# A nanobody against TOL_0841, change by change

Our nanobody covers a patch of the UPF0102 protein TOL_0841, from Gammaproteobacteria, where strands, helices and connecting loops present a mix of hydrophobic and charged side chains.

Here is the target: MWIPRNKAKSSASKGKTGDSSHRAAGERRELDAEEWLIQRGFVPITRNYRTRGGEIDLIMRDADTLVFVEVRYRKTTEHGTGAETITYHKQQRLRRAALHYLQKHFGSREPPCRFDVMSGTGDPVIFEWISNAF

And here is the starting binder: QLQLVESGGGLVQAGGSMRLSCAASGTIDNYAMGWHRQAPGKQRELVARIYKKYTYYDDSVKGRFTISRDNTKNTVYLQMNSLKVEDTAVYYCAALPTDPSDDGGGLRTYWGQGTQVTVSS

Predicted structure:
């Protein structure tokens, strides 16, 4: 289900009447992805878990499995390459943040966990869910 | 530790209705509450879940089952209508914490003991 989409409006204006911000737009896409997953039975835990070594967009539960989710949005994309665009550095930052989360909240216990990618395109956004992306 | 007690199961004719209840020993406000079922010889499967304003239903029960919660009574319900023989299972209440700093159990799911639902033809 491919739908080419125009992007969100340009908004980098410094005027008093700017109609969006990069942070607000990114937060909206994360909320959209979270809701998409909730509607498929996932349970939300936290958003934007930040550490010195990295950050995780969403932490969710799929039953007893902890799922660390990277949310990505592009107005258009080349065919079939969502997972290929997660760089090694990005993967390493996600792994470091996930390890920090596990140490902080689970100590020596290790729940089942995985990393998923939610790749969104277009407006209205269409998500592709890539389970176990790395 | 949150304790869950199911009630309301039993024997019912196909086409009938039944309402399950799950009483929790404490507040359920910050939990995703759900009903799972396990039929003989099958894996336990998620049937319905409620979290804040969101509900989820397995496709096999959409339009027939309704999950609801009463936070003032710390109780979750499953209204089951138009029951089919295929709905025969042990039904388990589940509470999924959404706050990892909540007690020493982390994000461990809490389960009830289950209640048998048998739908006869």
């Amino acid at each position: 289900m491919w739908i080419p989409r125009n992007k969100a409006k340009s908004s980098a204006s410094k005027g008093k009447t700017g109609d969006s911000s990069h942070r607000a737009a990114g937060e909206r896409r994360e909320l959209d992805a979270e809701e998409w997953l909730i509607q498929r039975g996932f349970v939300p835990i936290t958003r934007n878990y930040r550490t010195r070594g990295g950050e995780i967009d969403l932490i969710m539960r799929d039953a007893d499995t902890l799922v660390f989710v990277e949310v990505r949005y592009r107005k258009t994309t080349e065919h079939g390459t969502g997972a290929e665009t997660i760089t090694y550095h990005k993967q390493q930052r996600l792994r470091r943040a996930a390890l920090h989360y596990l140490q902080k909240h689970f100590g020596s216990r290790e729940p089942p966990c995985r990393f998923d990618v939610m790749s969104g395109t277009g407006d209205p956004v269409i998500f592709e869910w890539i389970s176990n992306a790395f | 530790q949150l304790q869950l007690v199911e009630s309301g199961g039993g024997l019912v004719q196909a086409g009938g209705s039944m309402r399950l209840s799950c009483a929790a020993s404490g507040t359920i406000d910050n939990y995703a509450m759900g009903w799972h079922r396990q039929a003989p010889g099958k894996q336990r499967e998620l049937v319905a879940r409620i979290y804040k304003k969101y509900t989820y239903y397995d496709d096999s029960v959409k339009g027939r089952f309704t999950i609801s919660r009463d936070n003032t009574k710390n109780t979750v319900y499953l209204q089951m209508n138009s029951l089919k023989v295929e709905d025969t299972a042990v039904y388990y209440c589940a509470a999924l914490p959404t706050d990892p700093s909540d007690d020493g159990g982390g994000l461990r799911t809490y389960w009830g003991q289950g209640t048998q639902v048998t739908v006869s033809s």

We number each chain sequentially, without an antibody scheme. All structures and binding effects are computed, with none measured. Each variant is built on, and compared with, the best design so far, which we call the incumbent.

## 1. P97T/R108H

We begin in the binder's CDR3, where P97 makes a backbone hydrogen bond to target R61 and R108 only grazes that arginine. The pair is predicted to improve binding and becomes the incumbent.

T97 keeps the backbone bond and adds a side-chain bond. H108 gains a backbone bond to R61 as binder L107 loses its own. A new hydroxyl and less positive charge beside the arginine could both help.

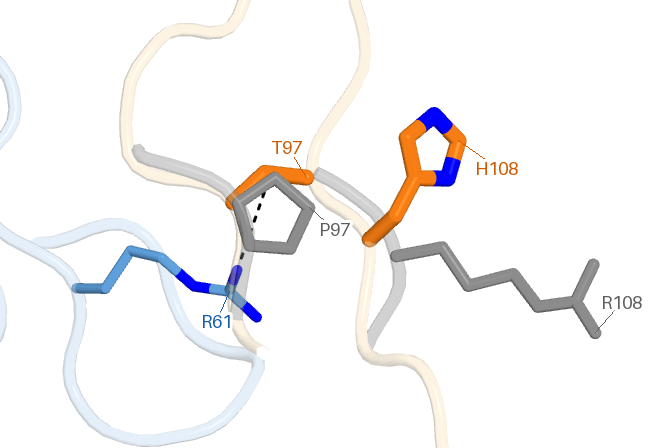
P97T/R108H at target R61, with the old binder overlaid on the new pose, old side chains gray, new ones orange and target residues blue. Here and below, any dashes link polar atoms that lie close in one sampled model; the discussion ignores those that don't recur across predictions.

## 2. R49L/P100L

In CDR2, R49 hydrogen-bonds to the backbone of target G41 and rests against V43. In CDR3, P100 lies against target I45, H105 and F106. The result is a predicted loss.

L49 touches G41 without bonding, L100 finds no lasting contact, the pose shifts, and binder L107 leaves target L66. Either change could be responsible.

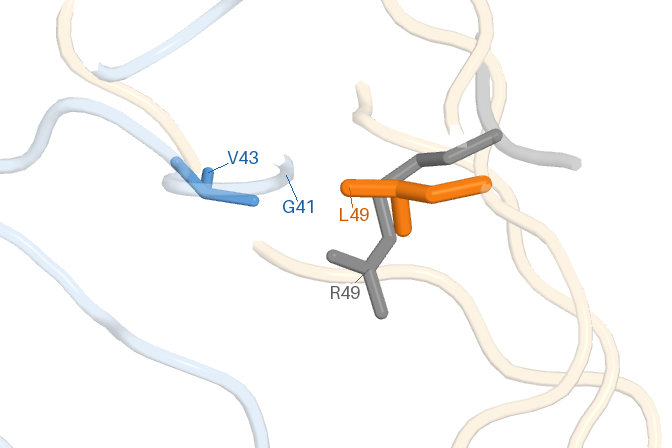
R49L beside target G41 and V43.

## 3. T98V/P100D

Both sites are in CDR3: T98 touches target V43, while P100 meets target I45, H105 and F106. This variant is a far poorer predicted binder.

It cannot be placed reliably on the target, so we have no contacts to read. Aspartate plausibly suits proline's largely nonpolar niche poorly, though valine may contribute.

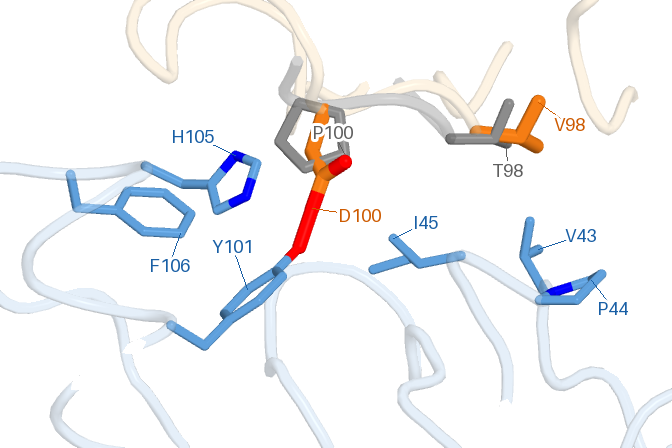
T98V/P100D among target V43, I45, H105 and F106.

## 4. Y51T/L96N

Y51 in CDR2 leans on target P44, and L96 in CDR3 on target R61. Together, the changes are predicted to impair binding severely.

No dependable bound arrangement emerges. Both swap a sizeable packing surface for a smaller polar group, which may be the cost.

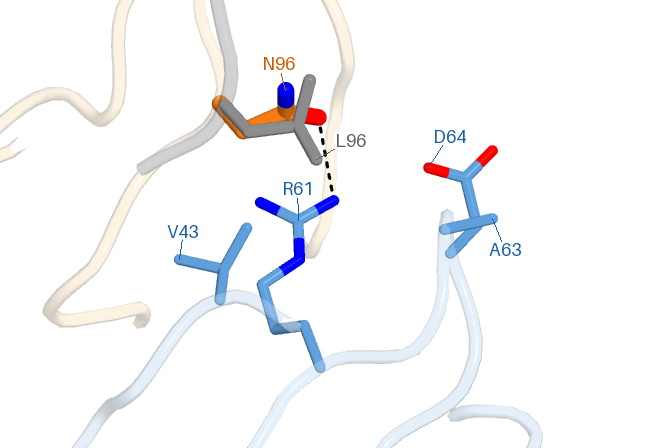
L96N near target V43, R61, A63 and D64.

## 5. Y56M

Now consider Y56 in CDR2, lying along target Q39, R40 and G41. Methionine gives a predicted gain, and we carry it forward with P97T/R108H.

M56 retains Q39 and G41, and neighboring binder T55 gains a backbone hydrogen bond to Q39, although binder T98 eases off target V43. The slimmer, flexible side chain may let the backbone settle closer.

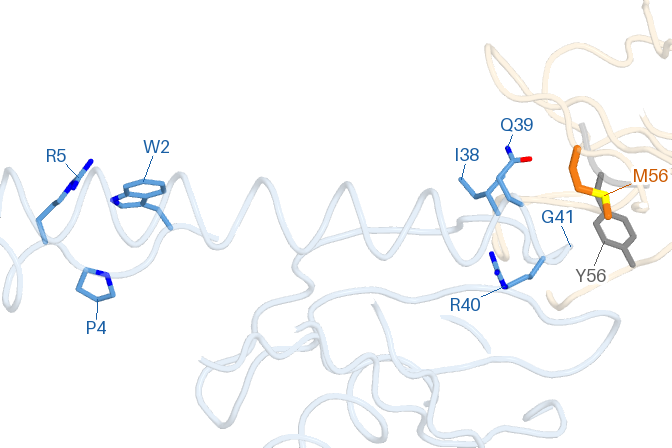
Y56M with nearby target residues, including Q39, R40 and G41.

## 6. Y54G

Nearby in CDR2, Y54 rests on E35 and I38 of a target helix. Removing its side chain is predicted to impair binding.

G54 holds no stable contact, and binder M56 loses target G41. Binder Y51 and P100 pick up target I38 and I45, respectively, but apparently cannot make up for the ring.

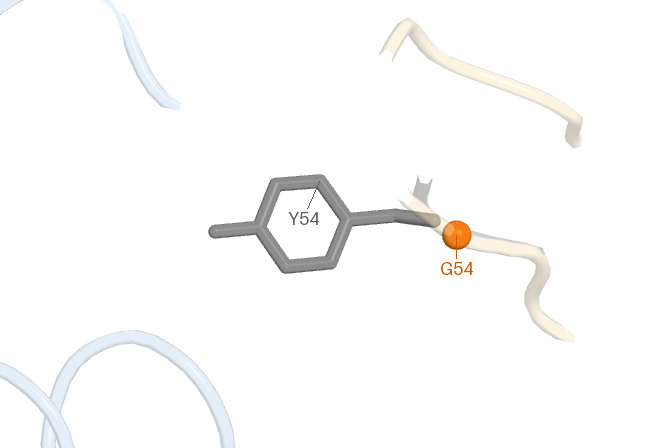
Y54G, with the old binder overlaid on the new pose and no target residue near enough to draw.

## 7. R49G

We return to binder R49, with its bond to the target's G41 backbone and its contact with V43. The glycine variant is a poorer predicted binder.

Both interactions vanish, though binder T98 regains V43. Arginine probably serves a double purpose, packing with its stem and donating a hydrogen bond from its tip.

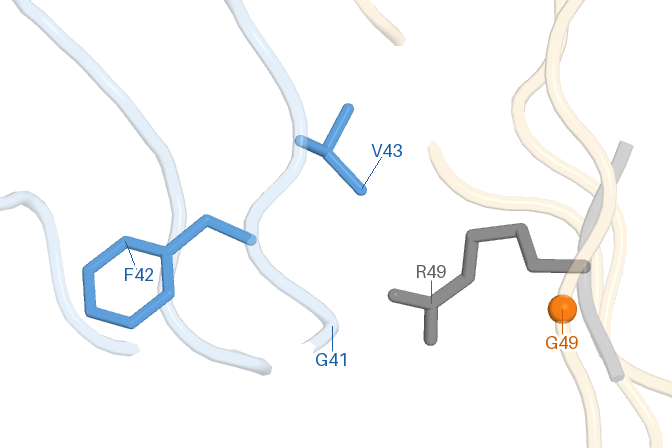
R49G opposite target G41, F42 and V43.

## 8. T97P/P100D

Binder T97 bonds to target R61 through backbone and side chain, while binder P100 sits against target H105 and F106. The predicted loss is large.

The pose moves, leaving P97 just brushing R61 and D100 brushing target W2. Binder L107 takes over H108's backbone bond to R61, and binder T109 loses target D64. Both variants containing P100D fare badly, which casts suspicion on aspartate without isolating it.

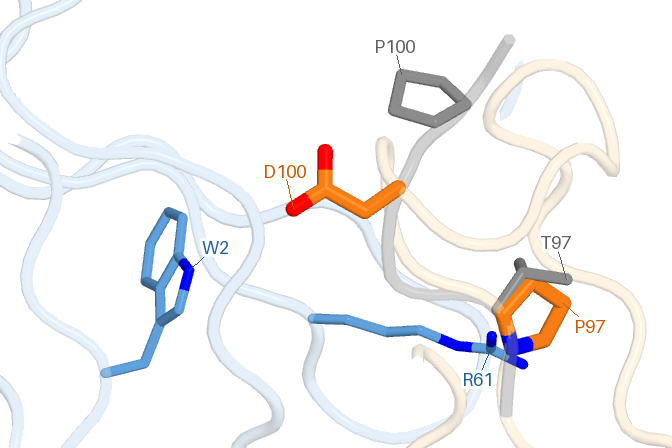
T97P/P100D with target W2 and R61, the old binder overlaid on the new pose.

## 9. T98I

In the incumbent's CDR3, T98 only skims target V43, P44 and I45. Isoleucine is predicted to impair binding sharply.

I98 now nestles against V43, so the contacts do not explain the result. Perhaps threonine's size or hydroxyl supports the loop's shape. Notice that added hydrophobic contact need not bring a predicted gain.

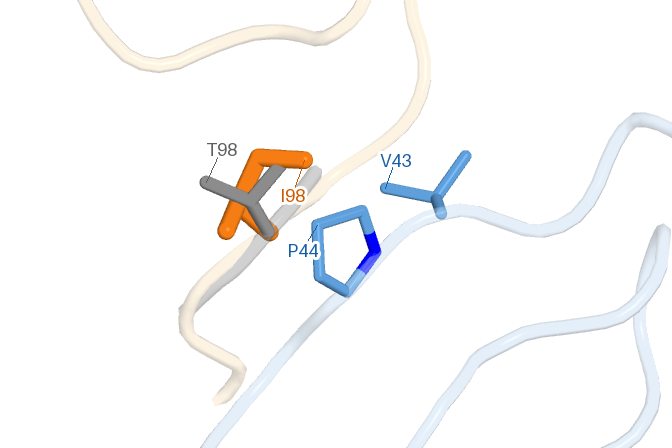
T98I beside target V43 and P44.

## 10. G104R/L107K

Further along CDR3, G104 makes a backbone hydrogen bond to target R109, and L107 tucks among target R61, L66, F106 and P111. We get a much poorer predicted binder.

Neither new residue keeps a persistent contact. Binder T97 loses its bonds to R61, and binder H108 switches from a backbone to a side-chain bond there. Positive charges probably fit poorly in a hydrophobic patch bordered by arginines, and glycine's flexibility may matter too.

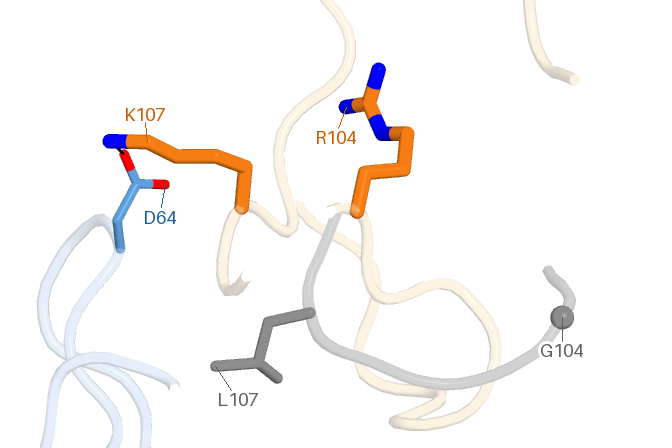
G104R/L107K with target D64, the old binder overlaid on the new pose.

## 11. L96D/T98P

Binder L96 lies against target R61, while binder T98 lightly touches target V43, P44 and I45. These changes bring a large predicted loss.

D96 forms a salt bridge with R61, and P98 stays marginal. Elsewhere, binder M56, L107 and T109 lose their links to target G41, P111 and D64, respectively. Loop distortion or the cost of desolvating aspartate may outweigh the bridge.

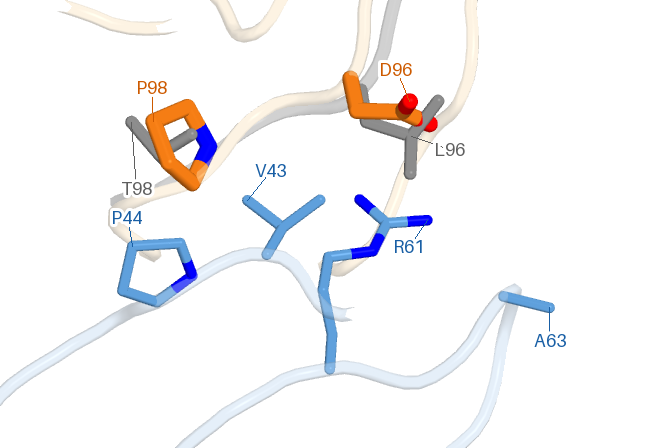
L96D/T98P near target V43, P44, R61 and A63.

## 12. L96P

Here L96, the binder leucine against target R61, changes alone. Proline is predicted to impair binding greatly.

P96 contacts target V43 instead. Binder L107 gains a backbone bond to R61, but binder T97 loses its side-chain bond there, and T109 its bond to target D64. Proline's constrained backbone may misalign this network.

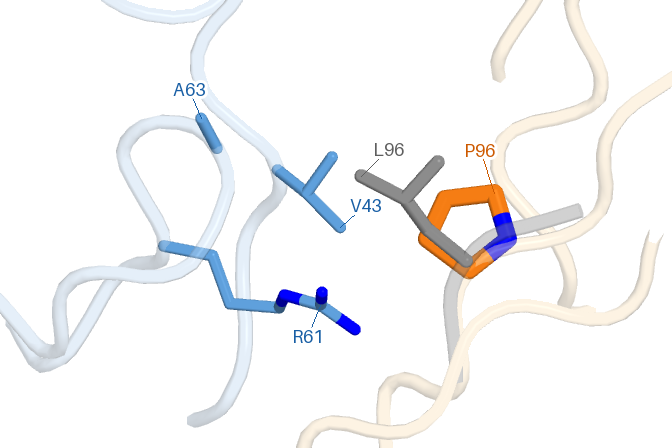
L96P among target V43, R61 and A63.

## 13. H108F/T109V

Near the end of CDR3, H108 bonds through its backbone to target R61, and T109 hydrogen-bonds to target R61 and D64. This is a far poorer predicted binder.

Both replacements merely graze R61. The pose shifts, adding some packing elsewhere but breaking backbone bonds from binder T55 and T97 to target Q39 and R61. Valine resembles threonine in shape but lacks its hydroxyl, a plausible cause that this pair cannot establish.

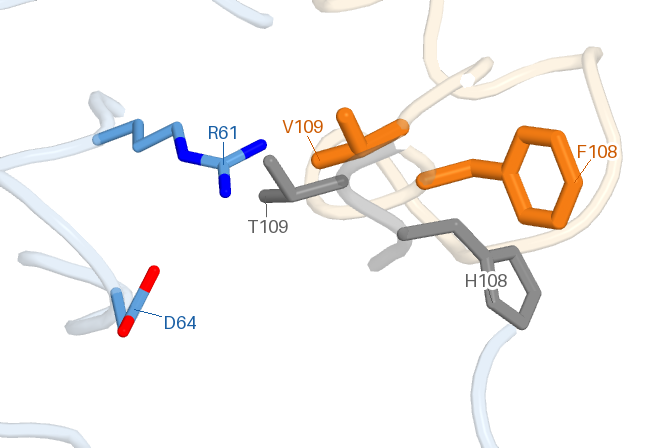
H108F/T109V facing target R61 and D64.

## 14. T98I/H108F

This variant combines familiar changes, at binder T98, which skims target V43 through I45, and binder H108, backbone-bonded to target R61. The outcome is a predicted loss.

I98 meets V43, and F108 preserves the backbone bond, so that bond does not require histidine. The contacts explain neither the loss nor why it is milder than with T98I alone.

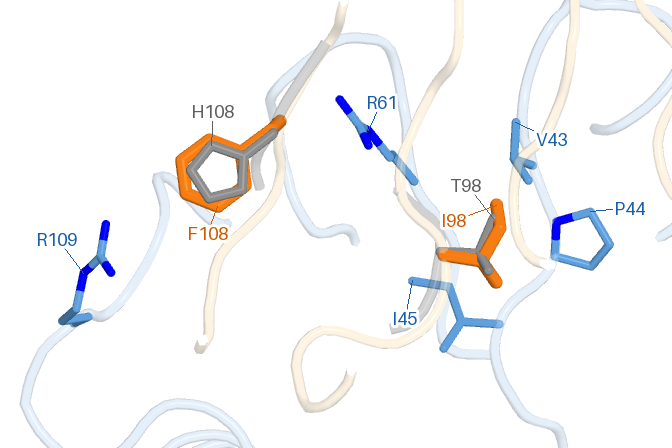
T98I/H108F with target V43, P44, I45, R61 and R109, the old binder overlaid on the new pose.

## 15. Y54E

Back in CDR2, glutamate replaces Y54, which lies against target E35 and I38. We get a poorer predicted binder.

E54 loses that packing and brings its negative charge close to that of target E35. Since glycine also gives a predicted loss here, the missing ring is probably the common cause, and repulsion may contribute with glutamate.

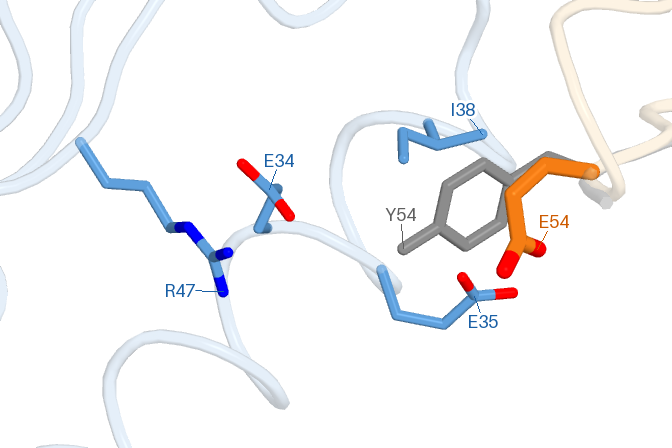
Y54E near target E34, E35, I38 and R47.

## 16. R49L

Leucine now replaces binder R49 on its own, where arginine bonds to target G41 and touches V43. The change is predicted to impair binding.

L49 touches G41, but the hydrogen bond and V43 contact are gone. As with glycine, arginine's reach and polar tip seem to be missed.

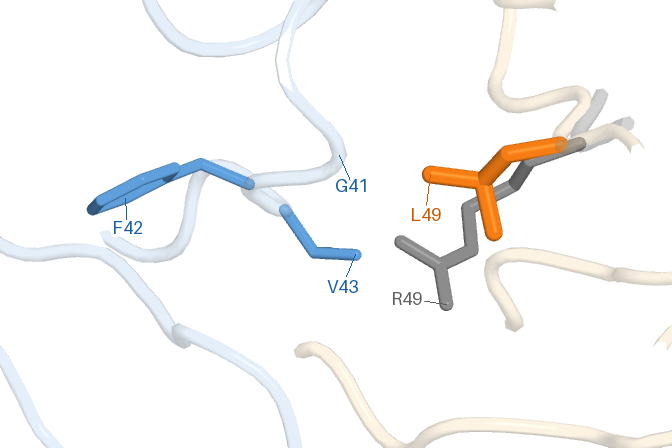
R49L alongside target G41, F42 and V43.

## What this target wants from a binder

The best design overall is variant 5, carrying Y56M/P97T/R108H. It is a far better predicted binder than the starting nanobody, and its interface is modelled with confidence.

Here is its sequence: QLQLVESGGGLVQAGGSMRLSCAASGTIDNYAMGWHRQAPGKQRELVARIYKKYTMYDDSVKGRFTISRDNTKNTVYLQMNSLKVEDTAVYYCAALTTDPSDDGGGLHTYWGQGTQVTVSS

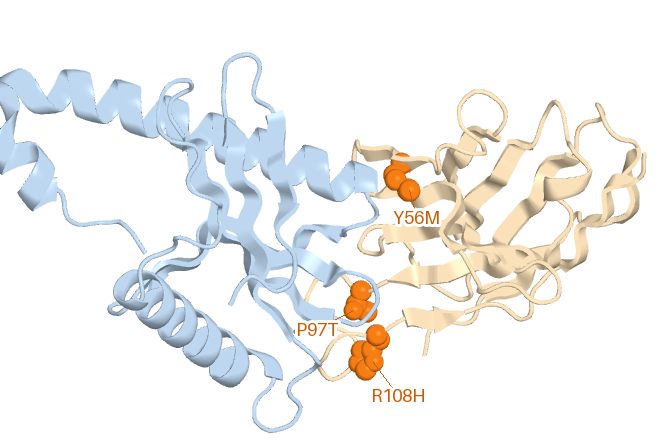
The whole final complex, with the target pale blue, the binder pale orange and the side chains of Y56M/P97T/R108H as orange spheres.

The predictions favor a CDR3 that surrounds target R61 with hydrogen bonds, from threonines at binder positions 97 and 109 and the backbones of 97 and 108, with T109 also reaching target D64. They favor nonpolar packing around that network: binder L96 against target R61, binder P100 against target H105 and F106, and binder L107 among target L66, F106 and P111. Much of this evidence comes from paired changes, so individual contributions remain uncertain.

In CDR2, they favor a long hydrogen-bond donor, arginine, at 49 for the target's G41 backbone, tyrosine at 54 against target E35 and I38, and the slimmer methionine over tyrosine at 56 beside target Q39.

As for what to avoid in the binder, proline at 96, isoleucine at 98, glycine or leucine at 49, and glycine or glutamate at 54 each bring a predicted loss alone. Large predicted losses also follow pairs that put charge at 96, 100 or 107, or remove the hydroxyl at 109. Even a new salt bridge or hydrophobic contact can accompany a predicted loss, so we should judge each change by what happens across the whole interface.